# Reading a minibinder's interface with a DUF4376 protein

The target is a DUF4376 domain-containing protein from Escherichia coli, possibly just one domain of it. Its site is helical, with a hydrophobic patch flanked by acidic and basic side chains.

Target sequence: TGEKLVITGPGPLPSSVTTEPPGTSADVYRDGQWVTDLSAARGIKNGEINDWRNRMENAGYIMEYNGRKWDYGKATQDRLEPSVTAARAGKLPAEFFWTDAENNDVPMSADELIALSEAVGEAMFKKGLEIHIRQREMKKELAGMDNAGEIMKFTPGWKTT

Starting minibinder, 91 residues: GVEELEKEIKELFDEIDEALKKKEEKVPEEYKEYLEDLEDYKEKFKEEFEYYKNEGPKILSEEELERKYERLISNLKFLLEVIEEVPIEND

Predicted complex (target, then binder):
């Protein structure tokens, strides 16, 4: 966000200087008052949409698979990958297990681990698409706003049901 | 059959590679990370394909292998569609 300039003091001020704080970080000072720059407002909110996307892409999620709840997400898949690679090579350690979302250690054969990895990978792929579709929806909605107050009130997020 | 499904999968990977190449260096900065994620999904699907191509006949019936390939084809078609919708700066 941009730096706000607030000046306090006695006596008259030049018209380019104000004792009144800006209303938003998108405000610019013109002709003795703060006004909102639509381009700056859109830029701020586009940045907030992108930040939201990054948080959702890096979040953890839970899915149901074969009667159990399992974590998925980029961090989970990174931890899973070396074991799946070993499983595919016929080198998974004996008595291997993977921990479900309810903290149960679940014994896994190579075939079971590979199947789980396919399910969590597909879940993350589809979640990633949901995130990007929502990002595009929000950017389209924002672009259709021509009221700076409406723009600055926009809050990125999933649609409420 | 299996051979027809494998041919379709290979063709989809070629189309996906071409689509990714068209996007390379032309996407807005805000979409670069997303395009990298899409490439990572492609690589995961490729590992899945290679695994089942090499090991599938040993551990699955023909019908089971076909179902794995049909699922993969569905995912690859979806991935291709998503890649093609990524904007580029000169579009």
């Amino acid at each position: 966000t941009g730096e706000k300039l607030v000046i306090t003091g006695p006596g008259p001020l030049p018209s380019s200087v104000t004792t009144e704080p800006p209303g938003t970080s998108a405000d610019v000072y013109r002709d003795g008052q703060w006004v909102t720059d639509l381009s700056a407002a859109r830029g701020i909110k586009n940045g907030e949409i992108n930040d939201w996307r990054n948080r959702m892409e890096n979040a953890g999620y839970i899915m149901e698979y074969n009667g159990r709840k399992w974590d998925y997400g980029k961090a989970t898949q990174d931890r899973l990958e070396p074991s799946v690679t070993a499983a595919r090579a016929g080198k998974l350690p004996a008595e291997f297990f993977w921990t479900d979302a309810e903290n149960n250690d679940v014994p896994m054969s190579a075939d079971e681990l590979i199947a789980l990895s396919e399910a969590v990978g597909e879940a993350m792929f589809k979640k990633g698409l949901e995130i990007h579709i929502r990002q595009r929806e929000m950017k389209k909605e924002l672009a259709g706003m021509d009221n700076a107050g409406e723009i600055m009130k926009f809050t990125p997020g999933w649609k409420t049901t | 059959g299996v051979e027809e499904l494998e041919k379709e999968i290979k063709e989809l990977f070629d189309e996906i590679d071409e689509a990714l190449k068209k996007k390379e260096e032309k996407v807005p900065e805000e979409y670069k990370e997303y395009l990298e994620d899409l490439e990572d999904y492609k690589e995961k699907f490729k590992e899945e394909f290679e695994y089942y191509k090499n090991e599938g006949p040993k551990i699955l019936s023909e019908e089971e292998l076909e179902r794995k390939y049909e699922r993969l084809i569905s995912n690859l078609k979806f991935l291709l569609e998503v890649i093609e919708e990524v904007p580029i700066e000169n579009d």

The binder presents its second and third helices to this site. Its Tyr41, Phe45, Phe78, Leu79 and Val82 cover the patch formed by target Phe125 and Leu129, while its Lys68 and Arg71 pair with nearby target glutamates.

Every structure and binding outcome here is computed rather than measured. Each step tests replacements in the binder against the baseline, the best design so far.

## 1. Glu30 to Ile, Tyr51 to Phe

What happens when two binder side chains become less polar?

Prediction: Binding is much weaker, and the baseline stays.

In the baseline, loop residue Glu30 grazes target Lys139, and Tyr51 in helix 2 rests against target Arg88 and Ile114. The replacements remove a charge and a hydroxyl, but the variant cannot be placed reliably, so its contacts offer no explanation.

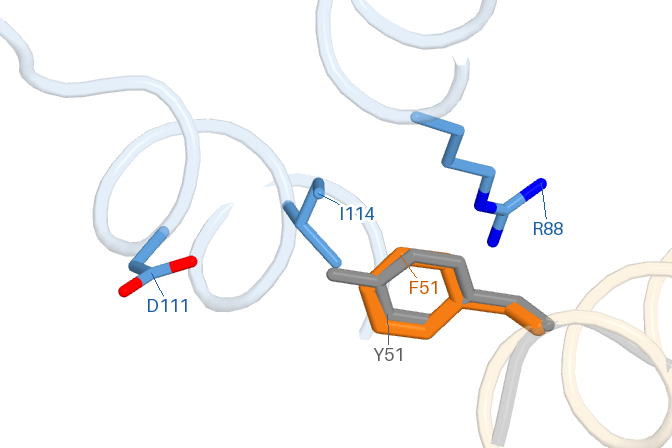
Tyr51 to Phe, overlaid on the earlier pose, with the old side chain gray, the new one orange, and target Arg88, Asp111 and Ile114 blue. Only one of the repeated predictions is pictured each time, with dashes for its possible hydrogen bonds; the description keeps to bonds found in a majority of the models.

## 2. Tyr41 to Met, Glu48 to Arg

How does helix 2 respond to a flexible side chain and a charge reversal?

Prediction: Binding is sharply reduced, so neither replacement is kept.

Tyr41 lies against target Phe125 and hydrogen-bonds to the backbone of target Met124, a bond methionine cannot reproduce. Arginine might seem a better neighbour for target Glu118 than Glu48 is, but no dependable complex emerges to test that idea.

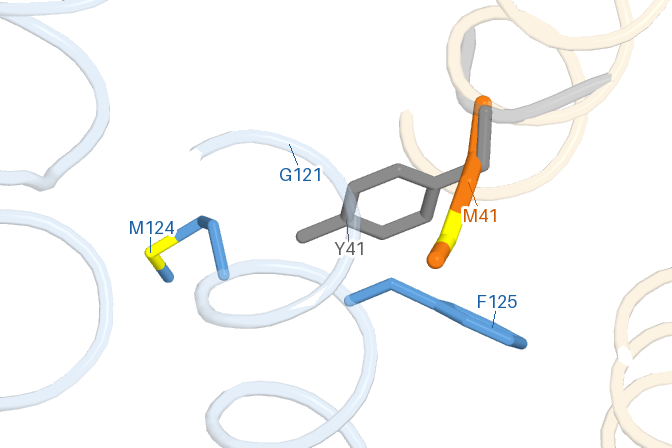
Tyr41 to Met, overlaid on the earlier pose beside target Gly121, Met124 and Phe125.

## 3. Glu48 to Tyr, Tyr52 to Phe

What comes of changing two residues that face target Glu118?

Prediction: The variant binds far more weakly and is dropped.

Tyrosine at 48 removes a like-charge pairing, while phenylalanine at 52 lacks the hydroxyl that bonds to target Glu118. That loss may matter, although the variant's placement is too uncertain to tell.

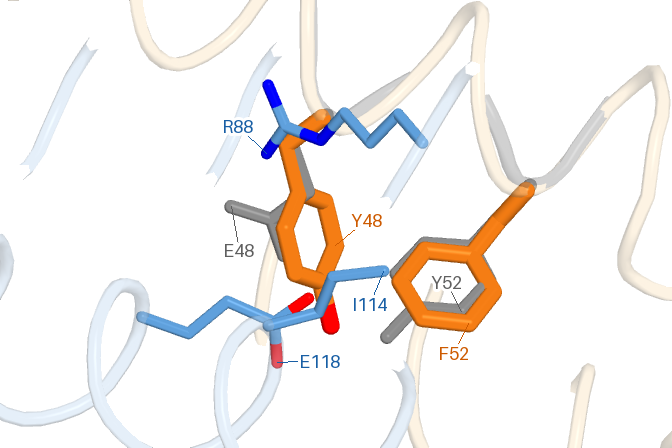
Glu48 to Tyr and Tyr52 to Phe, overlaid on the earlier pose near target Arg88, Ile114 and Glu118.

## 4. Glu30 to Asp, Glu48 to Gln

What about a shorter acid in the loop and a neutral amide in helix 2?

Prediction: Binding is much stronger, and this becomes the baseline.

Where Glu30 only brushes target Lys139, Asp30 settles against it, forms a salt bridge and also hydrogen-bonds to target Asn50. Gln48 still touches target Glu118, now without a negative charge, and binder Asn75 gains a hydrogen bond to target Glu122. Better loop anchoring and less repulsion may both contribute.

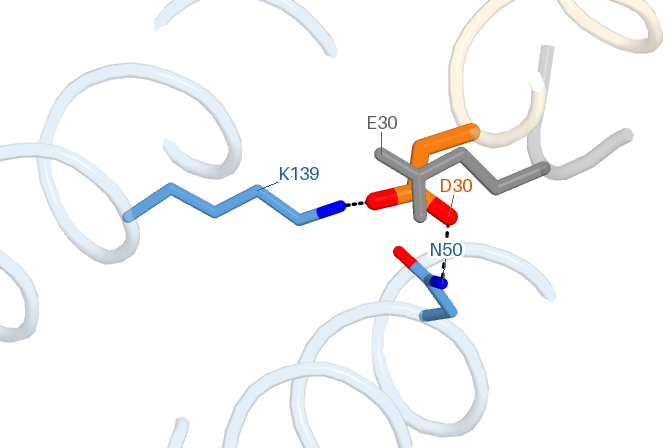
Glu30 to Asp with target Asn50 and Lys139.

## 5. Tyr51 to Ser, Ile59 to Arg

How do a smaller side chain and an added charge fare along helix 2?

Prediction: Binding is greatly reduced, leaving the baseline in place.

Arg59 forms a salt bridge with target Asp111, which Ile59 hardly reaches. Ser51, however, gives up the ring's packing against target Arg88 and Ile114. Salt bridges from binder Lys44 to target Glu81 and binder Glu47 to target Arg88 also vanish. The new ion pair apparently cannot cover these losses.

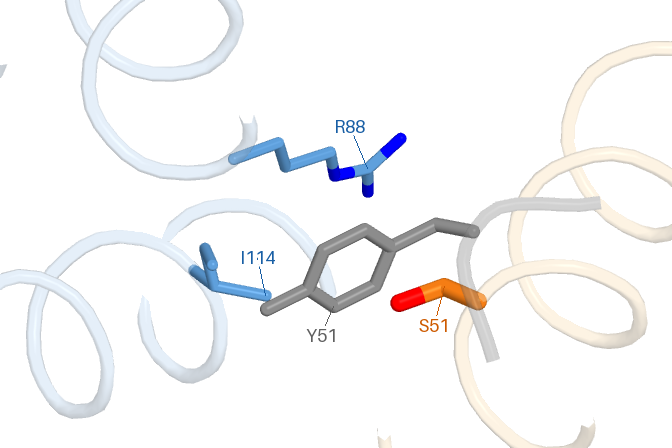
Tyr51 to Ser beside target Arg88 and Ile114.

## 6. Asp30 to Glu, Tyr41 to Leu

What if the loop acid lengthens again while position 41 turns aliphatic?

Prediction: Much weaker binding rules this pair out.

The binder adopts a different pose, in which Glu30 has no lasting hold on target Asn50 or Lys139. Leu41 still meets target Phe125 but loses the packing and backbone hydrogen bond at target Met124. Either replacement could be responsible.

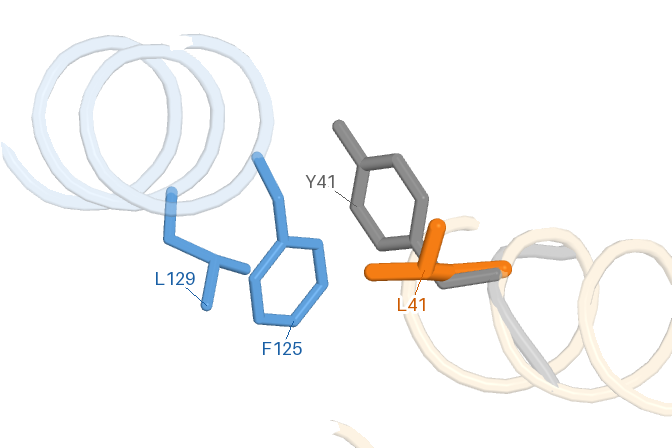
Tyr41 to Leu near target Phe125 and Leu129, with the old binder overlaid on the new pose.

## 7. Arg71 to Leu, Leu79 to Gly

How does helix 3 take a leucine and a glycine?

Prediction: Binding is far weaker, and the baseline holds.

Leu71 abandons arginine's salt bridge with target Glu122, and binder Asn75 loses its hydrogen bond to the same residue. Gly79 scarcely reaches target Phe125, where leucine nestles. Glycine also tends to destabilize helices, which may add to the cost.

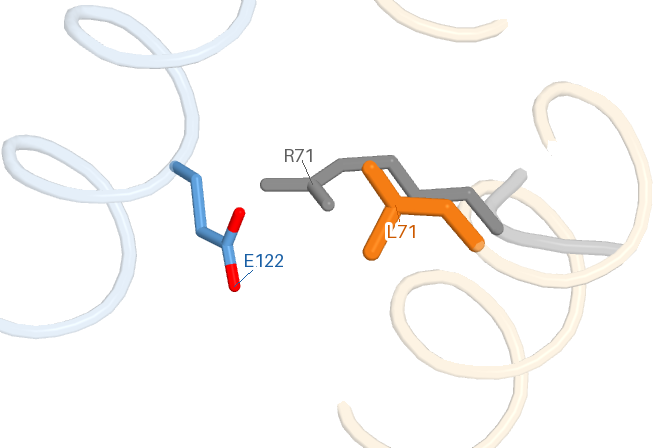
Arg71 to Leu beside target Glu122.

## 8. Asp30 to Glu, Val82 to Leu

What does one extra carbon at each position do?

Prediction: Binding is strongly reduced, so both are discarded.

Leu82 in helix 3 keeps valine's contact with target Leu129 and adds target Phe125. Glu30 touches target Asn50 and makes a backbone hydrogen bond with target Arg53, but loses the bridge to target Lys139. Binder Tyr31 also leaves target Arg136. As in step 6, a disturbed loop is a plausible but unisolated cause.

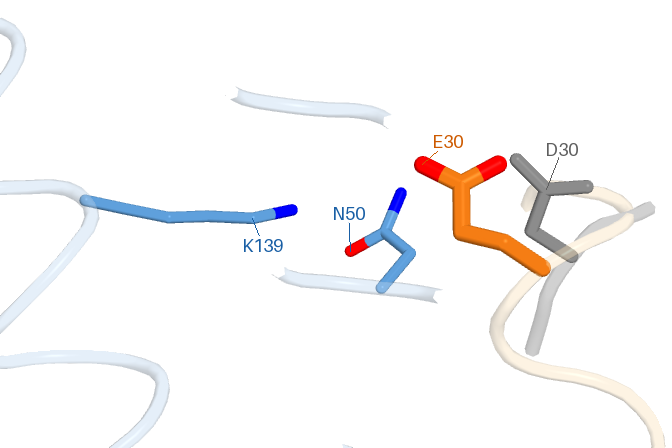
Asp30 to Glu near target Asn50 and Lys139, with the old binder overlaid on the new pose.

## 9. Tyr51 to Glu, Leu79 to Gln

What follows when two packing residues become more polar?

Prediction: This variant binds much more weakly and is set aside.

Glu51 could in principle pair with target Arg88, but lacks the ring that also covers target Ile114. Gln79 puts an amide where leucine meets target Phe125. Lost hydrophobic packing is a reasonable guess, with no trustworthy structure to confirm it.

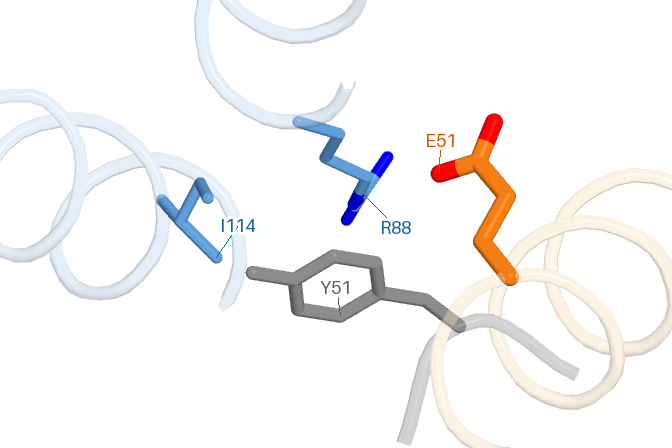
Tyr51 to Glu with target Arg88 and Ile114.

## 10. Phe45 to Ile, Gln48 to Asp

How do a branched side chain and a short acid suit helix 2?

Prediction: Binding is heavily reduced, and nothing carries forward.

The pose shifts. Ile45 still contacts target Phe125, as phenylalanine does, but Asp48 loses glutamine's contact with target Glu118. Renewed negative charge may be unwelcome here, and both new residues favor helices less than those they replace.

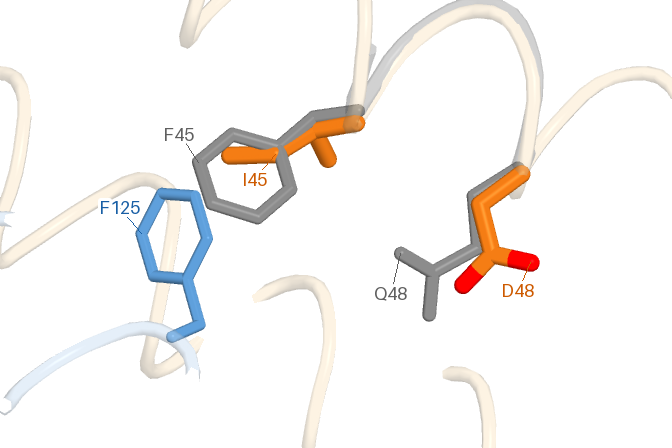
Phe45 to Ile and Gln48 to Asp with target Phe125, the old binder overlaid on the new pose.

## 11. Phe45 to Tyr, Arg71 to Gln

What is the effect of adding a hydroxyl and removing a positive charge?

Prediction: The baseline stays, as binding is much weaker.

Tyr45 brings a polar group to a position facing target Phe125, and neutral Gln71 cannot form arginine's salt bridge with target Glu122. Either might hurt, but the modelled complex is too uncertain to show how.

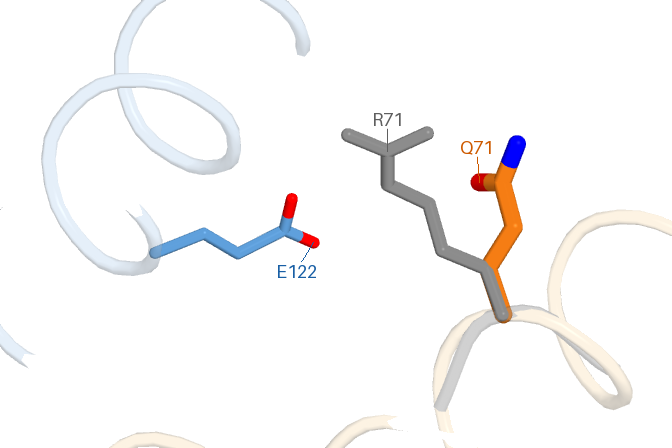
Arg71 to Gln, overlaid on the earlier pose beside target Glu122.

## 12. Tyr34 to Arg, Lys44 to Arg

What do two arginines bring to helix 2?

Prediction: Binding is improved, and both join the baseline.

Arg34 lies against target His132, as tyrosine does. Arg44 gives up lysine's salt bridge with target Glu81 and merely skims target Gln77. Neither change obviously explains the gain, which may arise elsewhere: binder Tyr31 now meets target Gln135, binder Val82 reaches target Phe125, and binder Glu85 makes a backbone hydrogen bond with target Arg136.

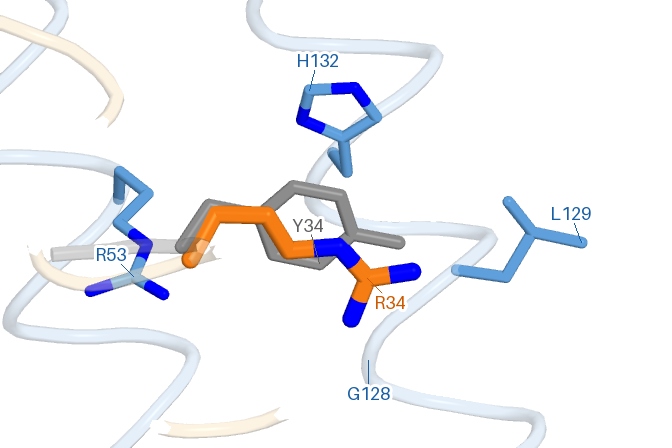
Tyr34 to Arg among target Arg53, Gly128, Leu129 and His132.

## 13. Glu33 to Ser, Phe78 to Ile

What happens with a smaller residue on each contacting helix?

Prediction: Binding is weaker, so the pair is not retained.

In an altered pose, Ser33 hydrogen-bonds to target Lys140, replacing glutamate's salt bridge with target Arg53. Ile78 keeps contact with target Phe125 but trades target Leu129 for Glu122 and Lys126. The larger ring may span the hydrophobic patch better.

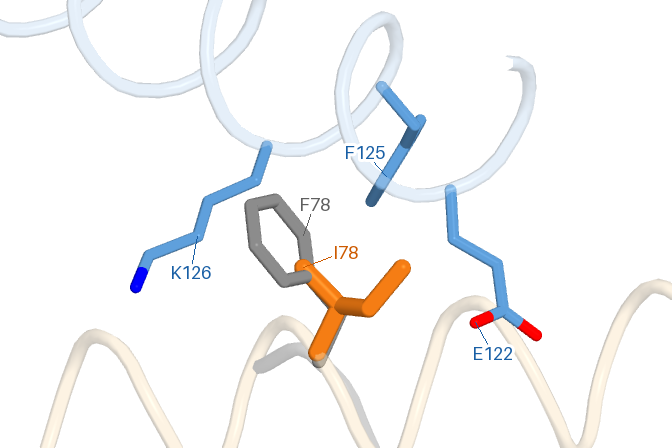
Phe78 to Ile near target Glu122, Phe125 and Lys126, with the old binder overlaid on the new pose.

## 14. Arg34 to His, Pro87 to Arg

How do a histidine in helix 2 and an arginine in the tail loop compare?

Prediction: Binding is greatly reduced, and the baseline stands.

His34 preserves the contact with target His132, whereas Arg87 loses proline's packing against target Arg136. Binder Arg44 gains a salt bridge to target Glu81, but binder Asp30, Tyr31 and Asp37 each lose an interaction. Proline's rigidity may help organize this end of the interface.

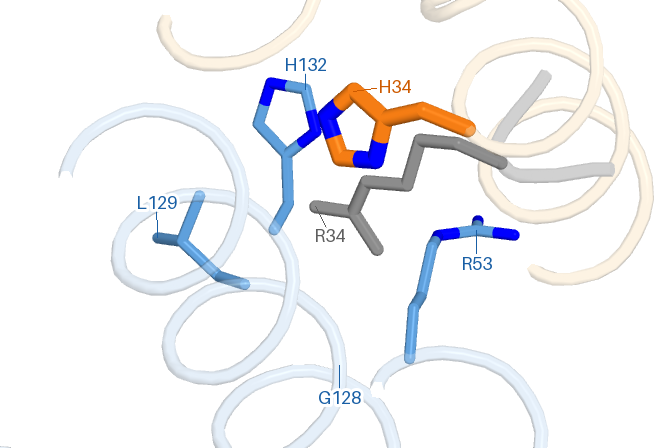
Arg34 to His among target Arg53, Gly128, Leu129 and His132.

## 15. Tyr41 to His, Arg67 to Gln

What results from a smaller ring in helix 2 and an amide in helix 3?

Prediction: Binding is far weaker, and neither replacement stays.

His41 touches target Met124 and Phe125 but lacks tyrosine's hydrogen bond, which in this baseline goes to the backbone of target Phe125. Binder Asp37 also loses its bridge to target Arg53. Position 67 has no stable target contact either way, so suspicion falls on His41, though an indirect effect of Gln67 remains possible.

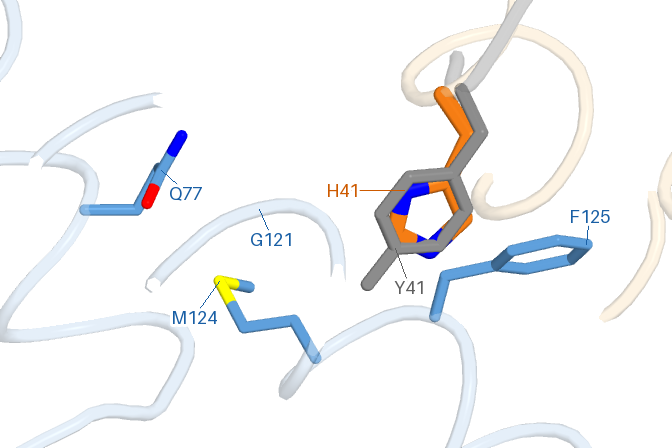
Tyr41 to His with target Gln77, Gly121, Met124 and Phe125.

## What this target wants

The best design comes from step 12, with much stronger predicted binding than the start and a confidently modelled interface. It carries Glu30 to Asp, Tyr34 to Arg, Lys44 to Arg and Glu48 to Gln.

Final sequence: GVEELEKEIKELFDEIDEALKKKEEKVPEDYKERLEDLEDYKERFKEQFEYYKNEGPKILSEEELERKYERLISNLKFLLEVIEEVPIEND

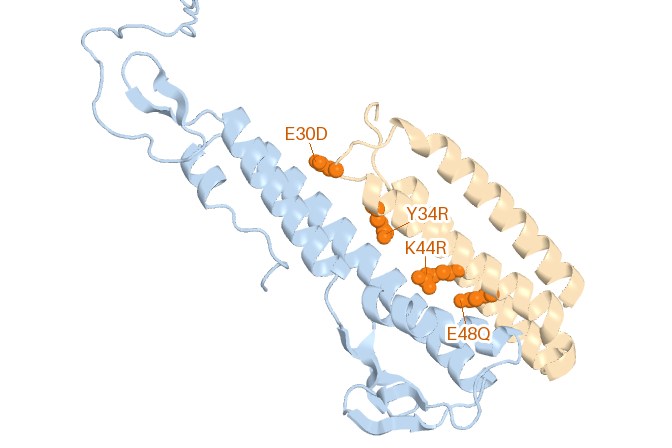
The final complex, with the target pale blue, the binder pale orange and the replaced side chains as orange spheres.

Because replacements come in pairs, preferences at single positions are inferences. The predictions favor hydrophobic cover for target Phe125 and Leu129, supplied by binder Phe45, Phe78, Leu79 and Val82. They also favor tyrosine at binder position 41 to reach the target backbone, at 51 to cover target Arg88 and Ile114, and at 52 to bond with target Glu118.

Around that core, they favor complementary charge. Target Glu118 and Glu122 suit the binder's positive Lys68 and Arg71 and neutral Gln48 and Asn75. Target Lys139 suits the short binder Asp30, and target Arg53 suits binder Glu33 and Asp37. Nearby, binder Tyr31, Arg34 and Pro87 cover the stretch from target His132 to Arg136.

The predictions argue against shrinking the packing residues or making them more polar, removing hydrogen-bonding tyrosine hydroxyls, lengthening the acid at binder position 30, neutralizing position 71, or placing an acid opposite target Glu118.